# A minibinder against a YfiR family protein

The starting design is a 65-residue, three-helix minibinder that lays its second helix across a YfiR family protein from Desulfovibrio aminophilus.

Target: MGFLNKARALLPLVILAVCLWPGAREARGGAELAASGDQLCALFVTRIVKYVSWPASIQGGSGTPVAVAATDARAIRPHFAAVPPPPEILLEQWPAPGCRILLLNGTPPREAAAIIERLKDSPVLTIGYGLEQRPSGLMVNLRESDGRLSLEINPRAALRAGITISSRLLQLARILDDAE

Starting design: MFKGLANLTPEKKYMGLKFELRYDYDLAMEKAKNEEEKKEIEKIFSKLYDLLYEAYQEWKKEEEQ

A model of the two together, with the target as the first chain:
């Protein structure tokens, strides 16, 4: 019986219908918050989990929430709450021991570099968003340019920490190397 | 539901919805039991990508006004 699989295949159609609803467009047409891209950031961080493998010792079981720490959790928390599971996210303010993901959102360049240096090769997926400068060793960066948000990935930096990133995600990203 | 994207610029909204479609597509393909289901998934999502592109063009036209 493939009914549940076919019902899930129709989920994107429901998403499109909601976004094309006239009231939703008009209600949001003048509002400001869209300029930040925080909503899109929370979406990407949540969905990226499917494409990332951590070492088995810290991967966690199926269905367990994913621990995410953010350098400014207050600024991003409402946007994470708006992203439908799966997966469930546990968002905490950095520092947070045992997080699988660290979001460096709007972090000053010196502070971001210091945090990544302290992590060294710890198996924590580092994701930058709203950074003035991309620090060396950052694994994933969400760059906003020309009204768009793009994905930049350094898979070697992730691999040094024991983290593997799926080719399905790498296909959507600009691949970085340590010299960049 | 996908309420968090409603007040983004057309470009960001398109990118977010396109990424979500890719996510749902990959999830559906993982759960597909045979090649027949994979072909069905491909047909459905191909149409959804086309519809999303058309919606994006309309959002851009509305913003230009």
């Amino acid at each position: 019986m493939g009914f549940l699989n076919k019902a899930r295949a129709l989920l994107p159609l429901v998403i499109l219908a909601v976004c094309l609803w006239p009231g939703a467009r008009e209600a949001r047409g003048g509002a400001e918050l869209a300029a930040s891209g925080d909503q899109l950031c929370a979406l990407f961080v949540t969905r990226i989990v499917k494409y990332v493998s951590w070492p088995a010792s810290i991967q966690g079981g199926s269905g367990t929430p994913v621990a995410v720490a953010a350098t400014d959790a207050r600024a991003i928390r409402p946007h994470f709450a708006a992203v439908p599971p799966p997966p469930e996210i546990l968002l905490e303010q950095w520092p947070a021991p045992g997080c699988r993901i660290l979001l460096l959102n709007g972090t000053p360049p010196r502070e971001a570099a210091a945090i990544i240096e302290r992590l060294k090769d710890s198996p924590v997926l580092t994701i930058g968003y709203g950074l003035e400068q991309r620090p060396s060793g950052l694994m994933v960066n969400l760059r906003e340019s020309d009204g768009r948000l793009s994905l930049e990935i350094n898979p070697r930096a992730a691999l040094r920490a024991g983290i593997t990133i799926s080719s399905r995600l790498l296909q959507l990203a600009r691949i970085l190397d340590d010299a960049e | 539901m996908f309420k968090g994207l409603a007040n983004l610029t057309p470009e960001k909204k398109y990118m977010g919805l396109k990424f979500e479609l890719r996510y749902d597509y990959d999830l559906a393909m993982e759960k597909a039991k045979n090649e027949e289901e994979k072909k069905e998934i491909e047909k459905i999502f191909s149409k959804l990508y086309d519809l999303l592109y058309e919606a994006y063009q309309e959002w851009k036209k509305e913003e230009e006004q």

All structures and binding effects described here are computed predictions, not measurements.

At the centre of helix 2, binder Phe19 rests against target Phe44, Arg47, Leu169 and Leu172. Binder Glu20, Asp26 and Glu30 form salt bridges with target Arg47, Arg168 and Lys50, respectively. Each mutant is made from the best design so far, called the parent.

## The middle of helix 2

The first mutant has aspartate in place of Gly16, arginine in place of Glu20 and proline in place of Leu51. Computed against the parent, it is negative for binding. No reliable pose emerges, so explanations are inferences: Arg20 would face target Arg47 with like charge, Asp16 would bring charge near target leucines, and proline could disrupt helix 3.

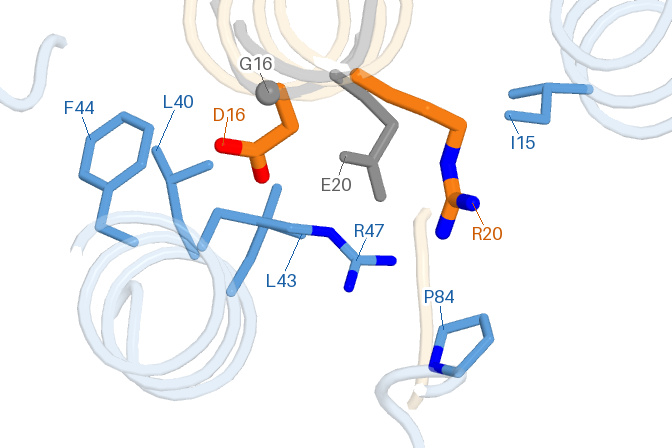
Arg20 and Asp16 overlaid on the parent's pose near target Leu40, Leu43 and Arg47, with old side chains gray, new ones orange and target residues blue. These views use one predicted model apiece and draw its polar contacts as dashes; the text counts only contacts that most of the models share.

Arginine in place of Glu20, phenylalanine in place of Tyr23 and methionine in place of Leu48 in helix 3 give weaker predicted binding than the parent. The mutant's placement is uncertain. It gives up both the acid that pairs with target Arg47 and the hydroxyl suited to bonding with the backbone of target Pro86.

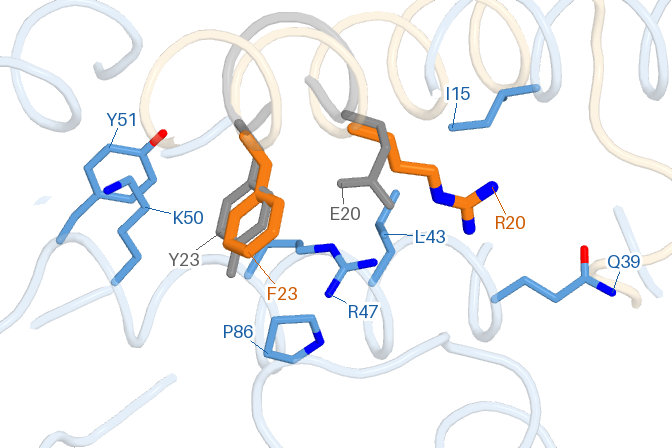
Phe23 and Arg20 overlaid on the parent's pose near target Arg47, Lys50 and Pro86.

With methionine in place of Phe19, glutamate in place of Asp24 and leucine in place of Ile44, the modelled interaction is weakened, and no dependable pose results. Asp24 only grazes the target and Ile44 has no stable contact, so losing the central aromatic ring is the likeliest cause.

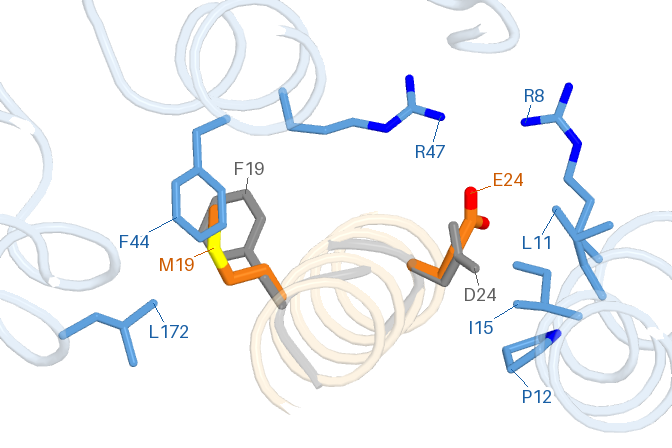
Met19 and Glu24 overlaid on the parent's pose near target Leu11, Phe44, Arg47 and Leu172.

## The flanks of helix 2

Methionine in place of both Lys12 and Arg22 is computed to be positive for binding, and this mutant becomes the parent. The pose shifts. Met12 gives up lysine's salt bridge to target Glu144 but extends its packing to target Arg148 and Leu149. Where Arg22 sat near the like charge of target Arg168, Met22 lies against that arginine and target Tyr51 and Leu172. Relieved repulsion and added packing may both contribute.

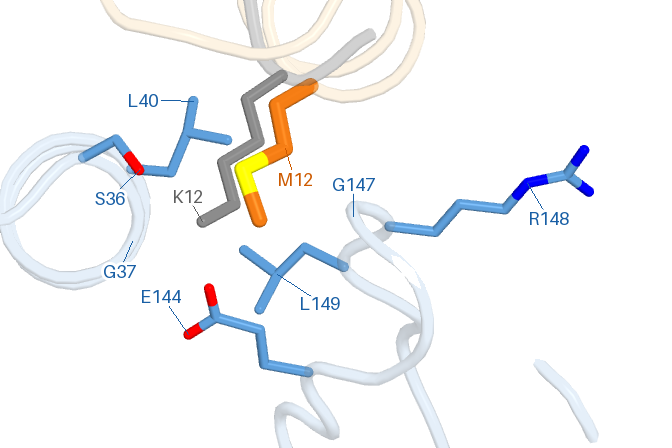
Methionine in place of Lys12, among target Leu40, Glu144, Arg148 and Leu149.

Aspartate in place of Met1, phenylalanine in place of Met12, arginine in place of Glu20 and isoleucine in place of Leu21 make predicted binding weaker. The binder cannot be placed reliably. Charge reversal opposite target Arg47 is again suspect, though a rigid ring may also fit poorly where Met12 lay.

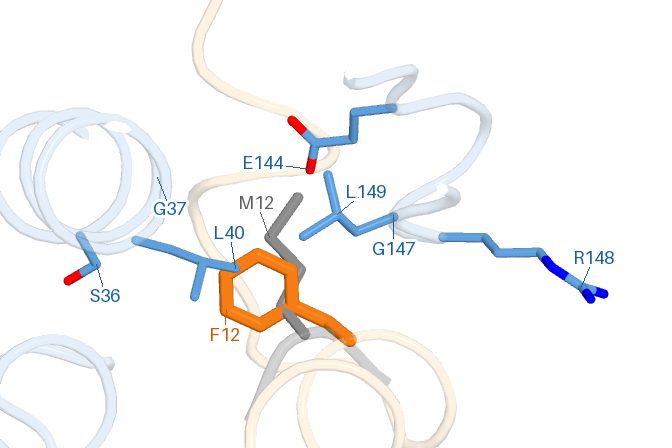
Phenylalanine in place of Met12, near target Leu40, Glu144 and Arg148.

In the mutant with arginine in place of Met12, leucine in place of Met22 and aspartate in place of Tyr23, the predicted interaction is greatly weakened. Its contacts are uncertain, but short aspartate is unlikely to reproduce tyrosine's packing against target Arg47, Lys50 and Tyr51, and both methionine contacts are altered too.

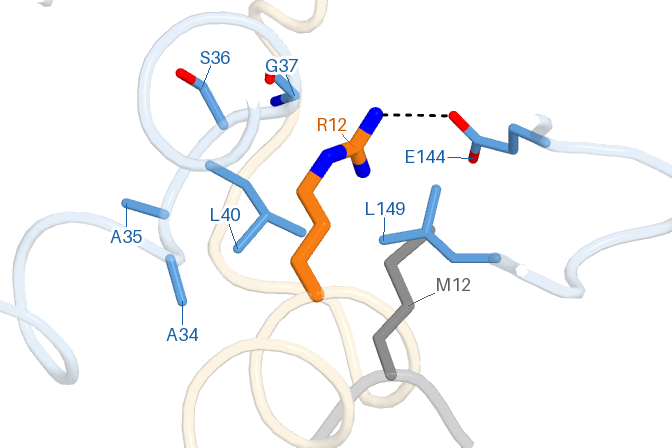
Arginine in place of Met12, near target Leu40, Glu144 and Leu149.

Isoleucine in place of Gly16, alone, is computed as negative for binding. Glycine only skims target Leu40 and Leu43. Isoleucine presses on Leu40, the pose shifts, and binder Met12 loses target Leu40 and Glu144. The branched side chain seems to displace its neighbour, a cost that new contacts from binder Leu8 and Glu11 do not repay.

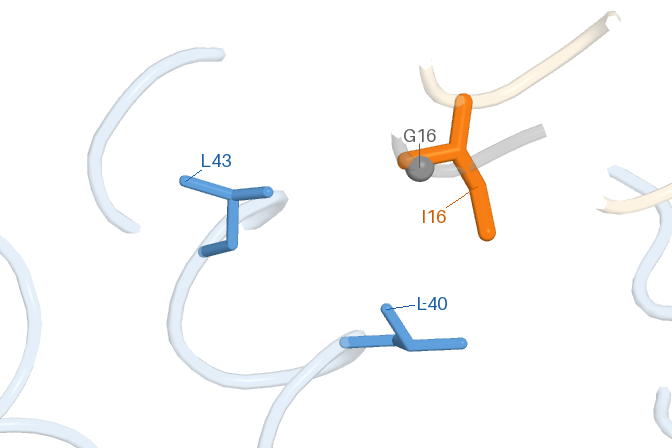
Isoleucine in place of Gly16, beside target Leu40 and Leu43.

Alanine in place of Glu11 with lysine in place of Tyr23 gives far weaker predicted binding than the parent. No trustworthy pose emerges. Alanine offers target Arg148 less surface, while lysine would replace an aromatic ring with positive charge beside target Arg47 and Lys50.

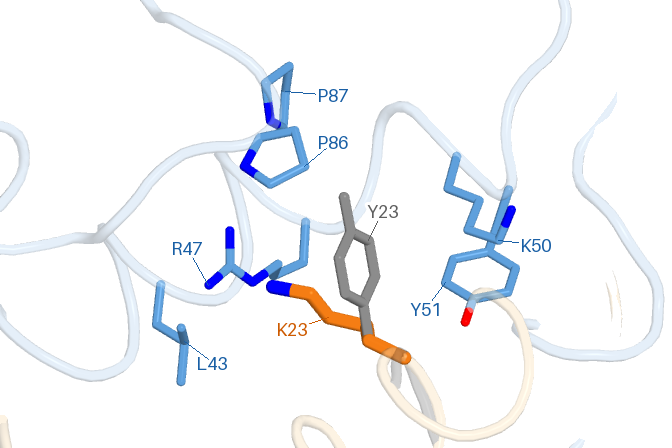
Lys23 overlaid on the parent's pose near target Arg47, Lys50, Tyr51 and Pro86.

With lysine in place of Met12, alanine in place of Gly16, aspartate in place of Leu27 and phenylalanine in place of Ala28, the modelled interaction is weakened. Lys12 regains its bridge to target Glu144 but loses target Leu149, and Asp27 scarcely reaches target Lys50, against which leucine packed. Ala16 remains marginal, while Phe28 meets target Leu4 and Arg8. Lost packing at positions 12 and 27 may outweigh the gains.

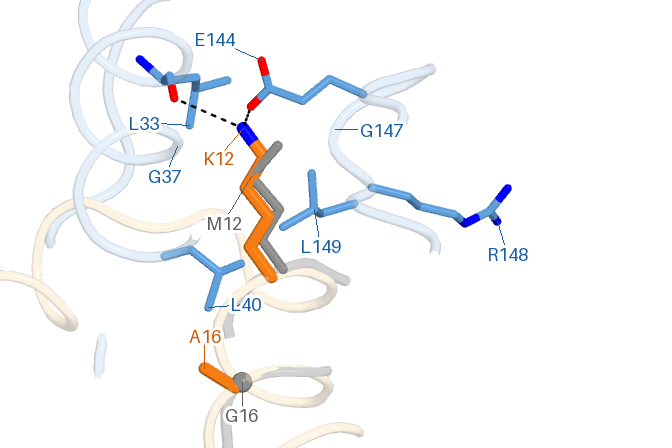
The swaps to Lys12 and Ala16, near target Leu40, Glu144 and Arg148.

Phenylalanine in place of Tyr23 and Leu52, isoleucine in place of Leu51 and leucine in place of Ala55 are computed as about flat for binding, so the parent stays. Phe23 loses the hydrogen bond but packs against target Arg47, Lys50 and Pro86. Of the helix 3 swaps, only Phe52 makes steady contact, at target Leu13. Unless that compensates, the ring at 23 appears more important than its hydroxyl, pointing to Arg20 as the liability in the earlier Phe23 mutant.

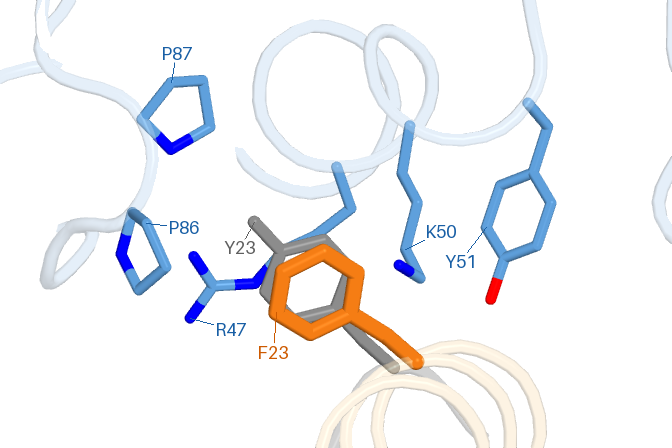
Phenylalanine in place of Tyr23, beside target Arg47, Lys50 and Pro86.

Glutamine in place of Glu11 gives stronger predicted binding and is carried forward. It still lies against target Arg148 and adds a hydrogen bond to the backbone of target Leu149. An amide can donate such a bond where a carboxylate cannot, which plausibly explains the gain, even though the shifted pose parts binder Met12 from target Glu144 and binder Met15 from target Leu149.

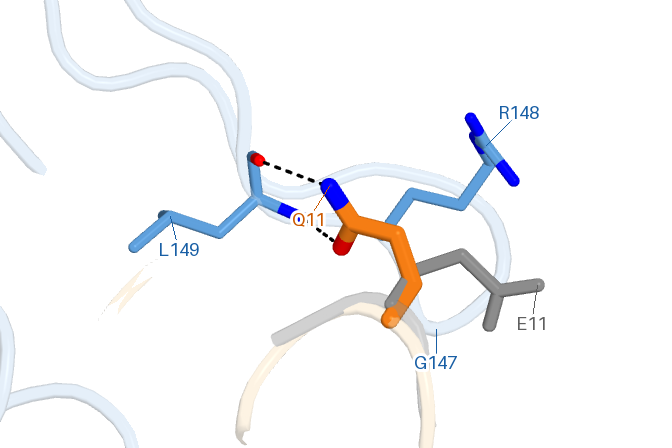
Glutamine in place of Glu11 near target Arg148 and Leu149, with the old binder overlaid on the new pose.

## The amino-terminal segment and the face of helix 2

With glutamine in place of Gly4, aspartate in place of Glu30, glutamate in place of Ile44 and phenylalanine in place of Tyr49, the predicted interaction is strengthened, making this the parent. The pose shifts, but Gln4 in helix 1 merely brushes target Leu33, Asp30 keeps the bridge to target Lys50, and the helix 3 swaps make no lasting contact. The contacts do not explain the gain.

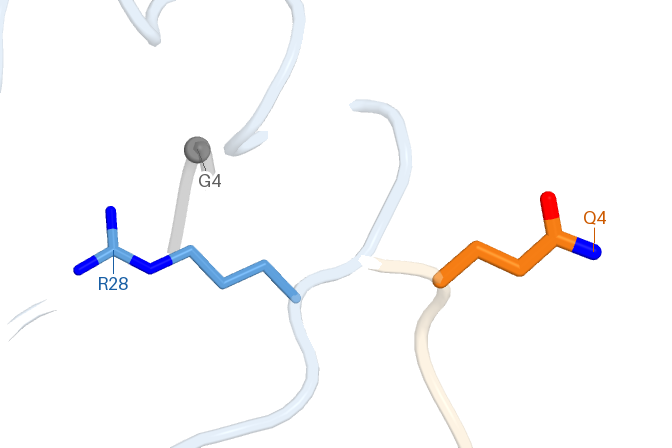
Glutamine in place of Gly4 with target Arg28, the old binder overlaid on the new pose.

Leucine in place of Asn7 with tryptophan in place of Phe19 is computed as negative for binding. Leu7 touches target Leu33 more lightly than asparagine did. Trp19 keeps phenylalanine's partners and adds target Leu43 and Ile48, yet the binder moves, suggesting that the larger ring may fit less comfortably.

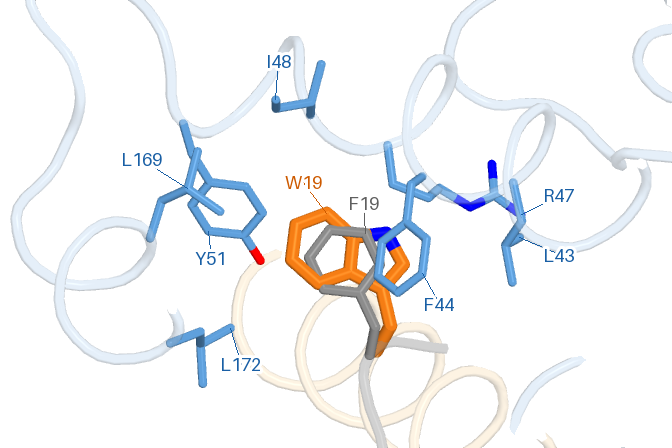
Tryptophan in place of Phe19, among target Phe44, Arg47, Ile48, Tyr51 and Leu169.

Glycine in place of Asn7, proline in place of Met12 and lysine in place of Leu51 give weaker predicted binding. Gly7 and Lys51 hardly reach the target. Pro12 exchanges target Leu40, Gly147 and Arg148 for Leu149, and binder Thr9 loses its packing against target Gly147. Proline probably lacks the reach this site needs.

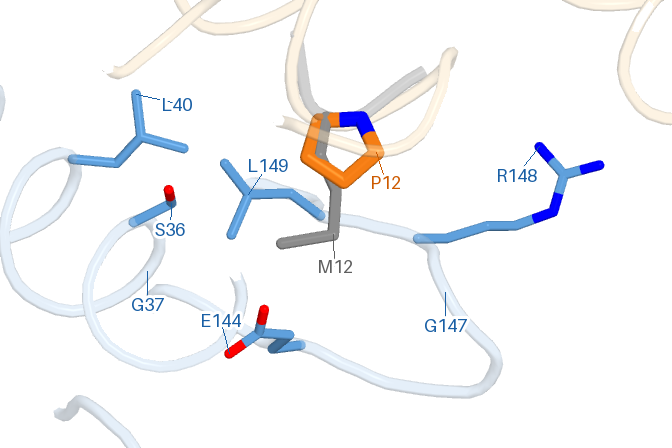
Proline in place of Met12, near target Leu40, Gly147 and Leu149.

With glutamate in place of Lys3, proline in place of Thr9 and methionine in place of Leu27, the modelled interaction is strengthened, and all three are kept. Glu3 has no stable contact, and Met27 preserves packing against target Lys50. Pro9 stays against target Gly147 without threonine's hydrogen bond, perhaps stiffening the loop before helix 2. In the shifted pose, binder Met1 gains target Gln39 and binder Met12 regains target Leu149, though no single swap can be credited.

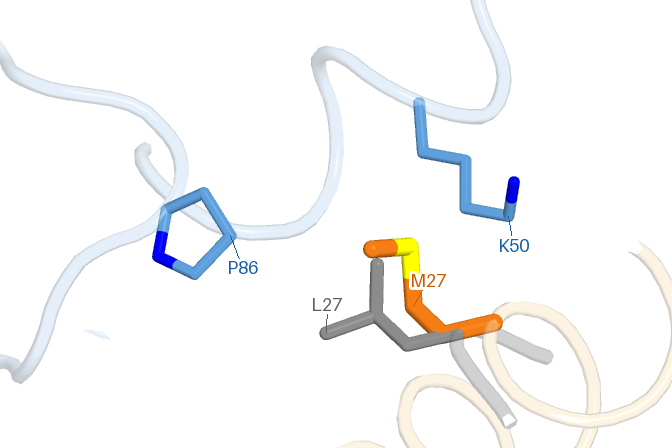
Methionine in place of Leu27, near target Lys50 and Pro86.

Leucine in place of Met1 with histidine in place of Asn7 is computed as roughly flat for binding and is not kept. Leu1 retains target Gln39, Leu43 and Pro84 but loses Ala82 and Val83, while His7 drops contacts that were already faint. This edge seems tolerant of both swaps.

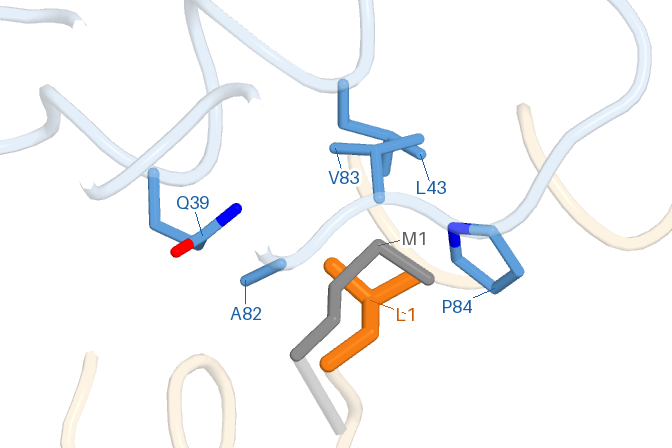
Leucine in place of Met1, near target Gln39, Leu43 and Pro84.

## The whole interface

The best design carries Glu3, Gln4, Pro9, Gln11, Met12, Met22, Met27, Asp30, Glu44 and Phe49. Its interface is modelled with confidence, and its predicted binding is far better than the starting design's.

Final design: MFEQLANLPPQMKYMGLKFELMYDYDMAMDKAKNEEEKKEIEKEFSKLFDLLYEAYQEWKKEEEQ

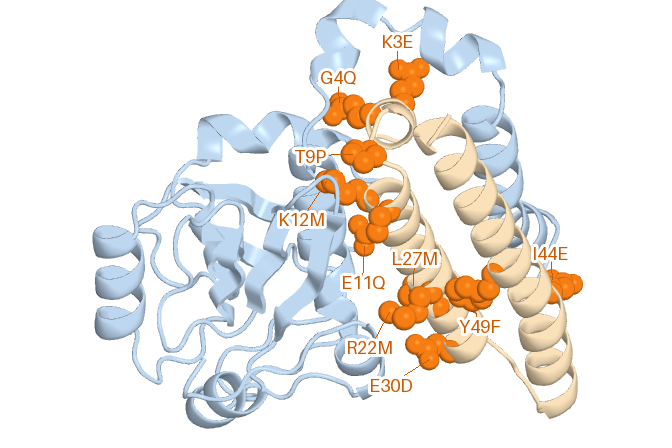
The final complex, with the target pale blue, the binder pale orange and side chains that differ from the start as orange spheres.

The predictions favor an interface carried by helix 2, with phenylalanine at 19 in the hydrophobic patch around target Phe44 and an aromatic ring at 23 against target Arg47 and Lys50. They favor glutamine at 11 for the backbone of target Leu149 and, on evidence from combined swaps, flexible nonpolar side chains at 12, 22 and 27. Acids at 20, 26 and 30 complement target Arg47, Arg168 and Lys50.

The predictions disfavor branched bulk at 16. With less certainty, because other swaps came alongside, they also disfavor arginine at 20, either charge at 23, methionine or tryptophan at 19, and basic, aromatic or proline residues at 12.